# Variants of a minibinder against an HPt domain-containing protein

The target is an HPt domain-containing protein from Bacteroidota.

Target sequence: MDYKFINTEYLDSVSAGDTGIIRELVDMFRNQVSEISDEMKTLLGKKDYNSLGLLAHKAKSSVLIMGMTELGTLLKTFELQAKEGIEPEKYESYIERFAHDTGEAVKELDDLVNNRLMNQ

Starting binder sequence: NIHAKKAKKLLEKLMAKDNEVSPKAEILIKAFSMLVQLVFVLTEEGDLTPKKKRKLFKIIKSSYEKLYKEAKKEPEISLEDLKELYENVMSI

Structure prediction before any mutation:
């Protein structure tokens, strides 16, 4: 399977290939990234950069399990910059990139789950 | 659930160490943590059916065993805390 945003290697390992567990993990991921995206926007608006950096760290951990290594690298940069308050003019673009790429990843994860259910 | 509350506290402590360990241990911490977080979510939603519990706990046991073996090499990881975390998760 040739997905653009996700790599299923770790997800398959974590779930031991169990489709029901994969479905639950995908549901959890969908909710997590939605909540993180909303909170990032709130913290940016408050200029609470230290909390934003901690949230970027949490976001990085979530996306790396889905194999989103490029987004993970961006979130590491975001985390480090936000903890120091460096280049805050870039933070909105990081948040937009996170929301976009995780939205696309969720679509790919939904397709993965559907294909796995069809092969049961 | 008293076991879930204890496990959440211990999991936070474990996840705080993820930048202080080897890359292999870090990957195993992330995998175990993701599975444990799924237990918390399903429990809070009332969706941890006996069937899902049996499947998930079998996978968590395997993940724990791999992590524990690697954690023996890591001075930053308390083996006692890791075992207590696992036991509380399995008691949920």
């Amino acid at each position: 399977m040739d997905y653009k945003f996700i790599n299923t290697e770790y997800l398959d390992s974590v779930s031991a290939g169990d489709t029901g567990i994969i479905r639950e993990l995908v549901d959890m991921f969908r909710n997590q990234v939605s909540e993180i995206s909303d909170e990032m926007k709130t913290l940016l608006g408050k200029k609470d950069y230290n909390s934003l950096g901690l949230l970027a760290h949490k976001a990085k951990s979530s996306v790396l399990i889905m194999g989103m290594t490029e987004l993970g690298t961006l979130l590491k940069t975001f985390e480090l910059q936000a903890k120091e308050g460096i280049e805050p003019e870039k933070y909105e673009s990081y948040i937009e990139r996170f929301a976009h790429d995780t939205g696309e990843a969720v679509k790919e994860l939904d397709d993965l789950v559907n294909n796995r259910l069809m092969n049961q | 659930n008293i076991h879930a509350k204890k496990a959440k506290k211990l999991l936070e402590k474990l996840m705080a160490k993820d930048n202080e360990v080897s890359p292999k241990a870090e990957i195993l911490i992330k995998a175990f943590s993701m599975l444990v977080q799924l237990v918390f979510v399903l429990t809070e939603e009332g969706d941890l059916t006996p069937k899902k519990k049996r499947k998930l706990f079998k996978i968590i046991k395997s993940s724990y065993e791999k992590l524990y073996k690697e954690a023996k090499k890591e001075p930053e990881i308390s083996l006692e805390d890791l075992k207590e975390l696992y036991e509380n998760v399995m008691s949920i």

All structures and effects on binding described here are computed predictions, not laboratory measurements.

## 1. Does D47R leave binding intact?

Yes, and predicted binding improves. Asp47, in a binder loop, has no stable contact with the target, whereas arginine forms a salt bridge with target Glu24. Binder Lys52 also comes to rest against that glutamate. A long, positive side chain probably suits this acidic spot. The mutant becomes the incumbent, the design on which further mutations are made.

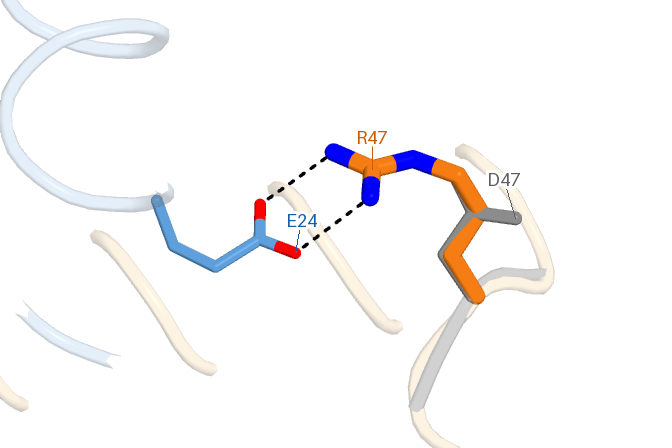
D47R beside target Glu24, with the old side chain in gray, the new one in orange and the target in blue. The close-ups each come from a single predicted structure, whose polar contacts are dashed; the text counts only contacts that most of the models share.

## 2. What would you expect from D18T?

Expect weaker binding. The binder's Asp18, in helix 1, only grazes target His57 and Ser61, and threonine just brushes His57. Elsewhere, binder Met34 and Val41 lose their packing against target Met28, as does Lys52 against Glu24. These indirect losses may matter more than the local change. The incumbent stays.

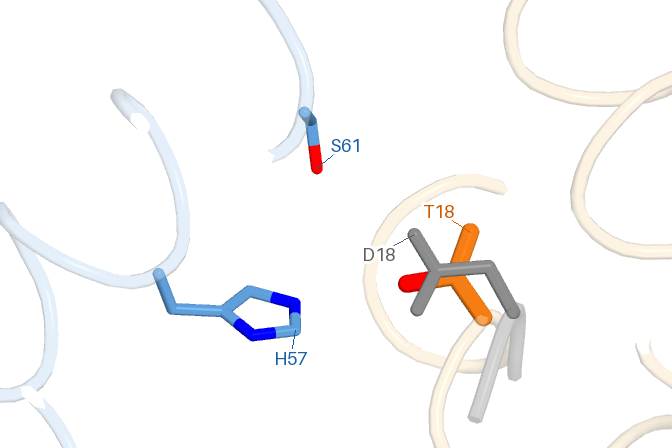
D18T with target His57 and Ser61.

## 3. Is R47H likely to strengthen binding?

No, it is predicted to weaken it. Histidine in this loop gives up the salt bridge to target Glu24 and finds no lasting partner, and binder Ile59 loses contact with target Ile21. Being shorter and mostly uncharged, histidine is probably a poor substitute. Arg47 is kept.

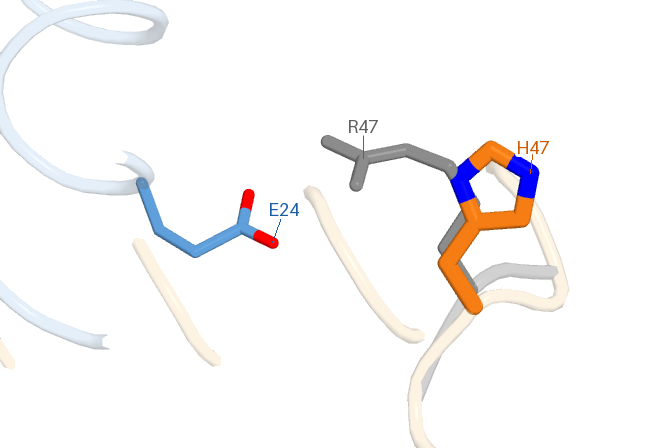
R47H with target Glu24.

## 4. Is this binder improved by I59L?

It appears not; predicted binding hardly changes. In helix 3, Ile59 lies against target Ser15, Ala16 and Ile21, and the similarly hydrophobic leucine keeps all but Ala16. Binder Asp18 gains a hydrogen bond to target Ser61, while binder Gln37 loses its bond to Gln32 and Met34 leaves Met28. These shifts may roughly cancel. The incumbent stands.

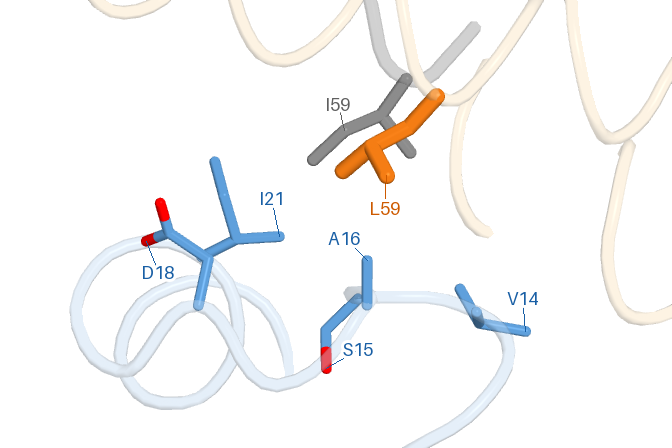
I59L with target Ser15, Ala16 and Ile21.

## 5. Does L38P leave binding intact?

No, predicted binding is severely impaired. Leu38, in helix 2, nestles against target Glu24, Leu25 and Met28. With proline there, the binder cannot be placed reliably on the target. Proline lacks both leucine's reach and a backbone hydrogen-bond donor, so it may spoil the packing and the helix together. Leu38 stays.

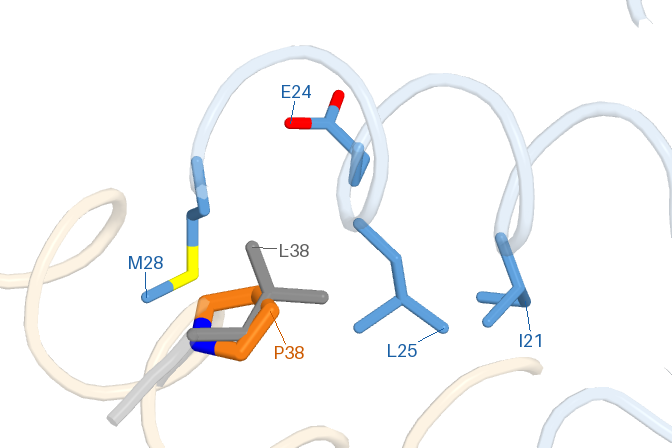
L38P with target Ile21, Glu24, Leu25 and Met28.

## 6. What would you expect from A31V+M34L?

Expect binding to weaken. In helix 2, Val31 sits against target Val14, which alanine hardly reaches, and Leu34 retains methionine's contacts with target Leu25, Met28 and Ile65. Binder Leu42 picks up target Glu24, while Ile59 lets go of Ile21. These contacts do not explain the decline, and neither mutation can be blamed alone. Both are dropped.

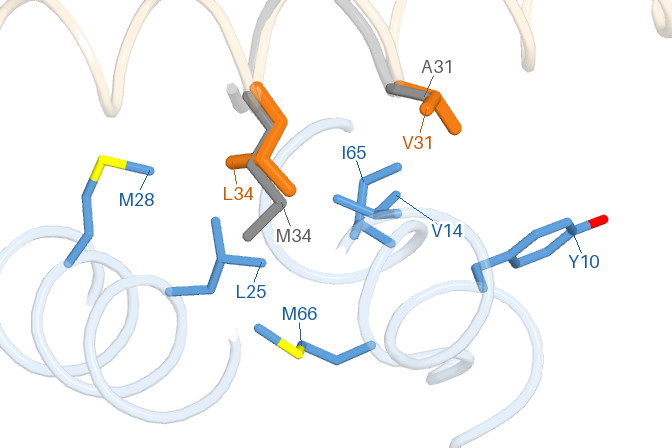
A31V+M34L with target Val14, Leu25, Met28 and Ile65.

## 7. Is L35F+K55H likely to strengthen binding?

No, the prediction is much weaker binding. Phe35, in helix 2, keeps leucine's contact with target Val14 and adds Leu25. In helix 3, His55 replaces lysine's salt bridge to target Asp18 with a hydrogen bond and packing. Binder Ala31 and Leu42 gain contacts, while Met34 and Ile59 lose some. The lost charge, the bulky phenyl ring or both could be responsible. Neither mutation is kept.

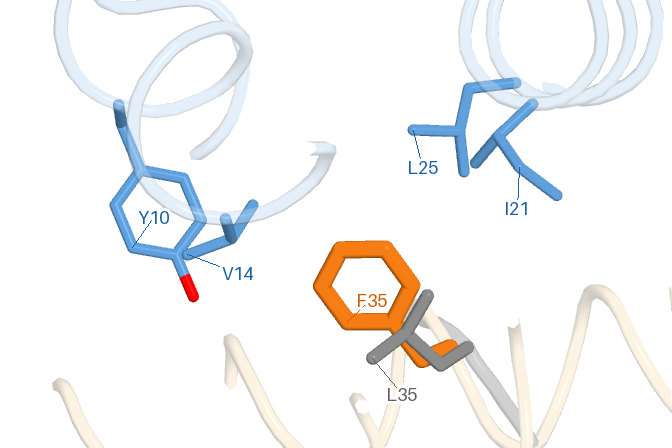
L35F with target Tyr10, Val14, Ile21 and Leu25.

## 8. Is this binder improved by R47Y?

It appears not; modelled binding worsens sharply. Tyrosine makes no persistent contact from the loop, so arginine's salt bridge to target Glu24 disappears, along with binder Lys52's packing there. New hydrogen bonds from binder Asp18 and Asn19 to target Ser61 and Lys60 do not compensate. As with aspartate and histidine, the likely shortcoming is the missing positive charge. Arg47 remains.

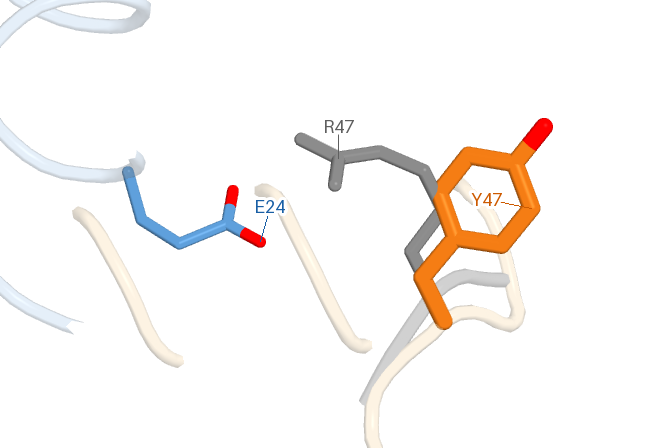
R47Y with target Glu24.

## 9. Does L38F leave binding intact?

No, computed binding is far poorer. Leucine's fit against target Glu24, Leu25 and Met28 gives way to a complex too uncertain to interpret. Phenylalanine is hydrophobic and tolerated in helices, yet fares badly like proline, which suggests that this helix 2 position needs leucine's size and shape. The incumbent is unchanged.

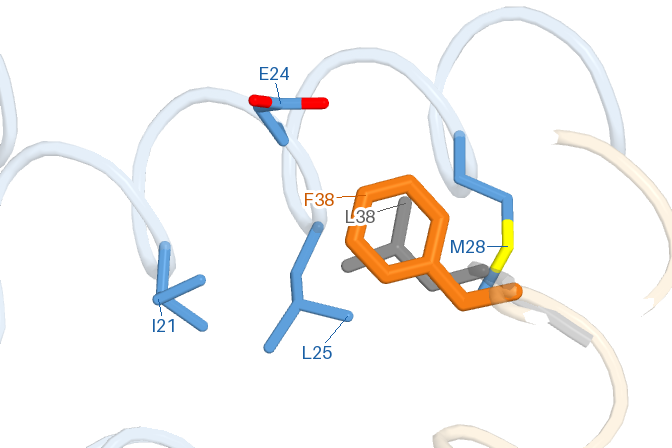
L38F with target Ile21, Glu24, Leu25 and Met28.

## 10. What would you expect from M34Q?

Expect roughly unchanged binding. Met34, in helix 2, touches target Leu25, Met28 and Ile65, while glutamine retains only Ile65. A polar side chain of similar length seems acceptable, so methionine's extra packing may contribute little. The incumbent keeps Met34.

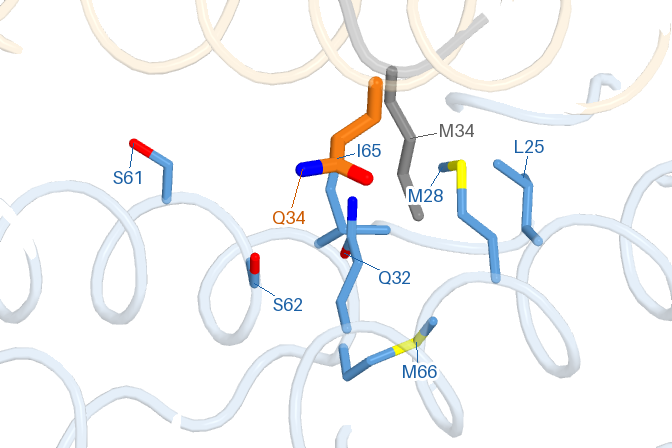
M34Q with target Leu25, Met28 and Ile65.

## 11. Is A31M likely to strengthen binding?

Yes, according to the prediction. Where Ala31 scarcely reaches target Val14 from helix 2, methionine settles against both Val14 and Tyr10. Binder Ile27 also gains target Leu64, though Ile59 loses Ile21. A long, flexible side chain may fill this hydrophobic space better than alanine or the branched valine tried alongside M34L. This mutant is the new incumbent.

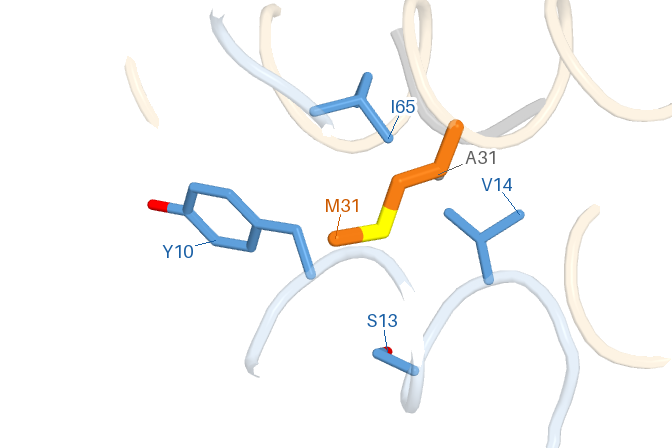
A31M with target Tyr10, Ser13, Val14 and Ile65.

## 12. Is this binder improved by K30N?

It appears so; predicted binding strengthens. Like lysine, Asn30 in helix 2 hydrogen-bonds to target Ser61 and touches Leu64 and Ile65, though it no longer packs against Ser61. Binder Glu26 gains a salt bridge to target Lys60 and Met31 reaches Ile65, while Met34 leaves Met28. Removing a positive charge near Lys60 may favor the new pairing. K30N is carried forward.

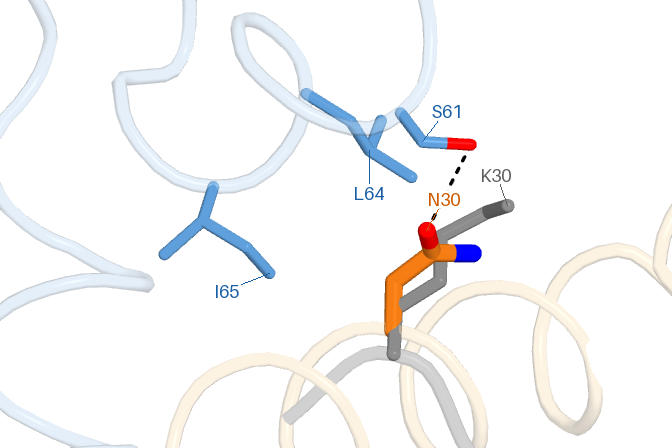
K30N with target Ser61, Leu64 and Ile65.

## 13. Does I27R leave binding intact?

No, it impairs predicted binding. Ile27, in helix 2, rests against target Tyr10 and Leu64. Arginine keeps Tyr10 and hydrogen-bonds to it, but loses Leu64. Binder Asn30 also loses Leu64 and its bond to target Ser61, while Met31 trades Tyr10 for Ser13. This patch seems to prefer a compact hydrophobic residue, and Ile27 stays.

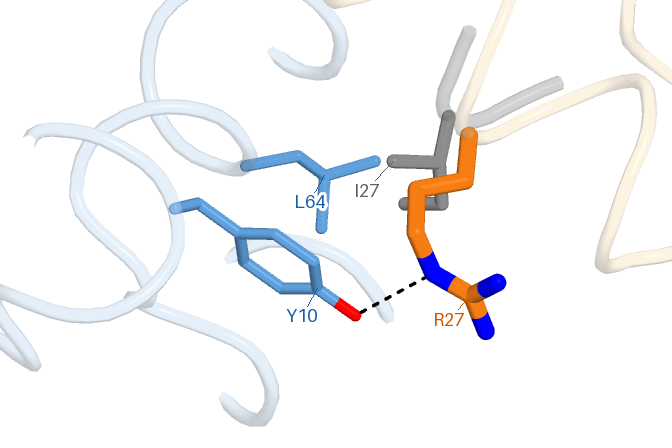
I27R with target Tyr10 and Leu64.

## 14. What would you expect from L35R+I59V?

Expect much weaker binding. Arg35, in helix 2, keeps leucine's contact with target Val14 and adds hydrogen bonds to the backbone of Ser13 and Val14. In helix 3, Val59 only skims target Ala16, where isoleucine sits closely. Binder Ile27 loses target Tyr10 and Leu64, and Asn30 also loses Leu64. A charge in hydrophobic surroundings, a shortened side chain or both may be the cause. The incumbent holds.

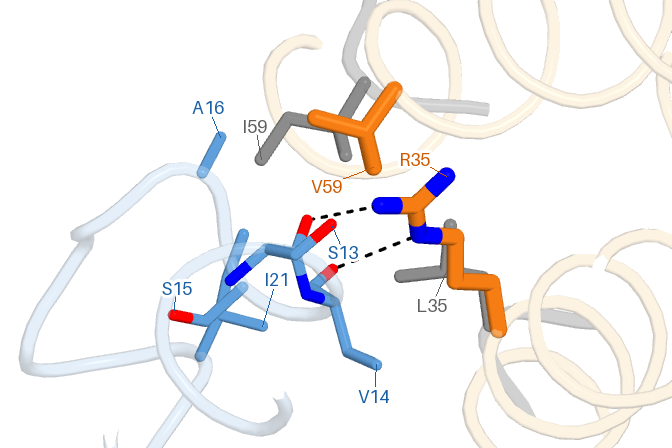
L35R+I59V with target Ser13, Val14 and Ala16.

## 15. Is D18T+I59L likely to strengthen binding?

Yes, stronger binding is predicted. In the incumbent, helix 1's Asp18 hydrogen-bonds to target His57 and Ser61, and threonine keeps the His57 bond. In helix 3, Leu59 meets target Ser15 and Ile21 in place of Ala16. Binder Met31 shifts from target Tyr10 to Ser13, and Asn19 loses a bond to His57.

Separately, before A31M and K30N were adopted, D18T fares worse and I59L is neutral. The benefit may therefore depend on their pairing or on the changed background, where leucine restores a missing Ile21 contact. Both join the incumbent.

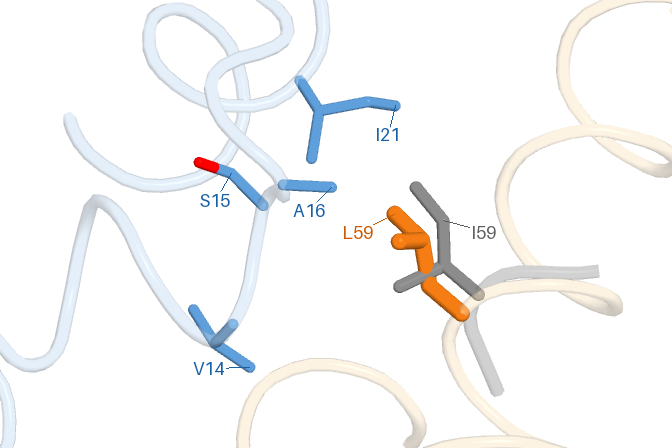
I59L with target Val14, Ser15, Ala16 and Ile21.

## 16. Is this binder improved by N19S?

It appears not; computed binding stays about the same. Asn19, in a binder loop, hydrogen-bonds to target Lys60 and Glu79, whereas the shorter serine merely brushes His57 and Glu79. Binder Met31 regains target Tyr10. That may offset the loss, or the bonds may be worth little in competition with water. Asn19 is retained.

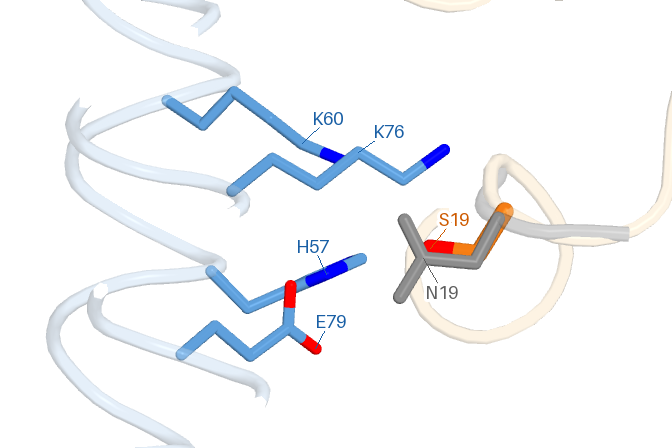
N19S with target His57, Lys60 and Glu79.

## Which design comes out best?

The best carries D18T+K30N+A31M+D47R+I59L. It is predicted to bind far better than the starting binder, and its interface is modelled with confidence.

Final sequence: NIHAKKAKKLLEKLMAKTNEVSPKAEILINMFSMLVQLVFVLTEEGRLTPKKKRKLFKLIKSSYEKLYKEAKKEPEISLEDLKELYENVMSI

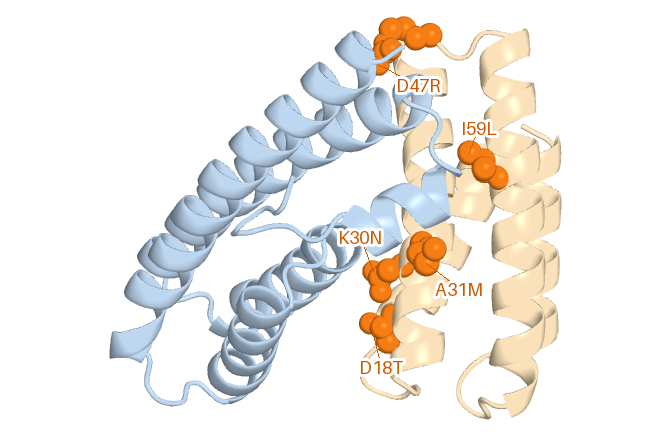
The final complex, with the target in pale blue, the binder in pale orange and side chains that differ from the start as orange spheres.

## What does this target want from a binder?

The predictions favor a hydrophobic face on binder helix 2: Leu38 against target Glu24, Leu25 and Met28, Ile27 against Tyr10 and Leu64, Leu35 against Val14, and a long, flexible Met31 against Val14 and Ile65. Position 34 accepts methionine or glutamine. From helix 3, Leu56 and Leu59 cover target Ile21.

Around this core they favor complementary charges, with binder Arg47 and Lys52 facing target Glu24, Lys55 facing Asp18, and Glu26 facing Lys60. Neutral, polar Asn30 and Gln37 bond to target Ser61 and Gln32. Binder Thr18 and Leu59 help only when tried together in the later background.

The predictions argue against proline or phenylalanine at binder position 38, arginine at 27, and giving up the positive charge at 47. They also disfavor A31V+M34L, L35F+K55H and L35R+I59V, though only as pairs. Each pair makes new contacts, a reminder that added contacts need not mean stronger predicted binding.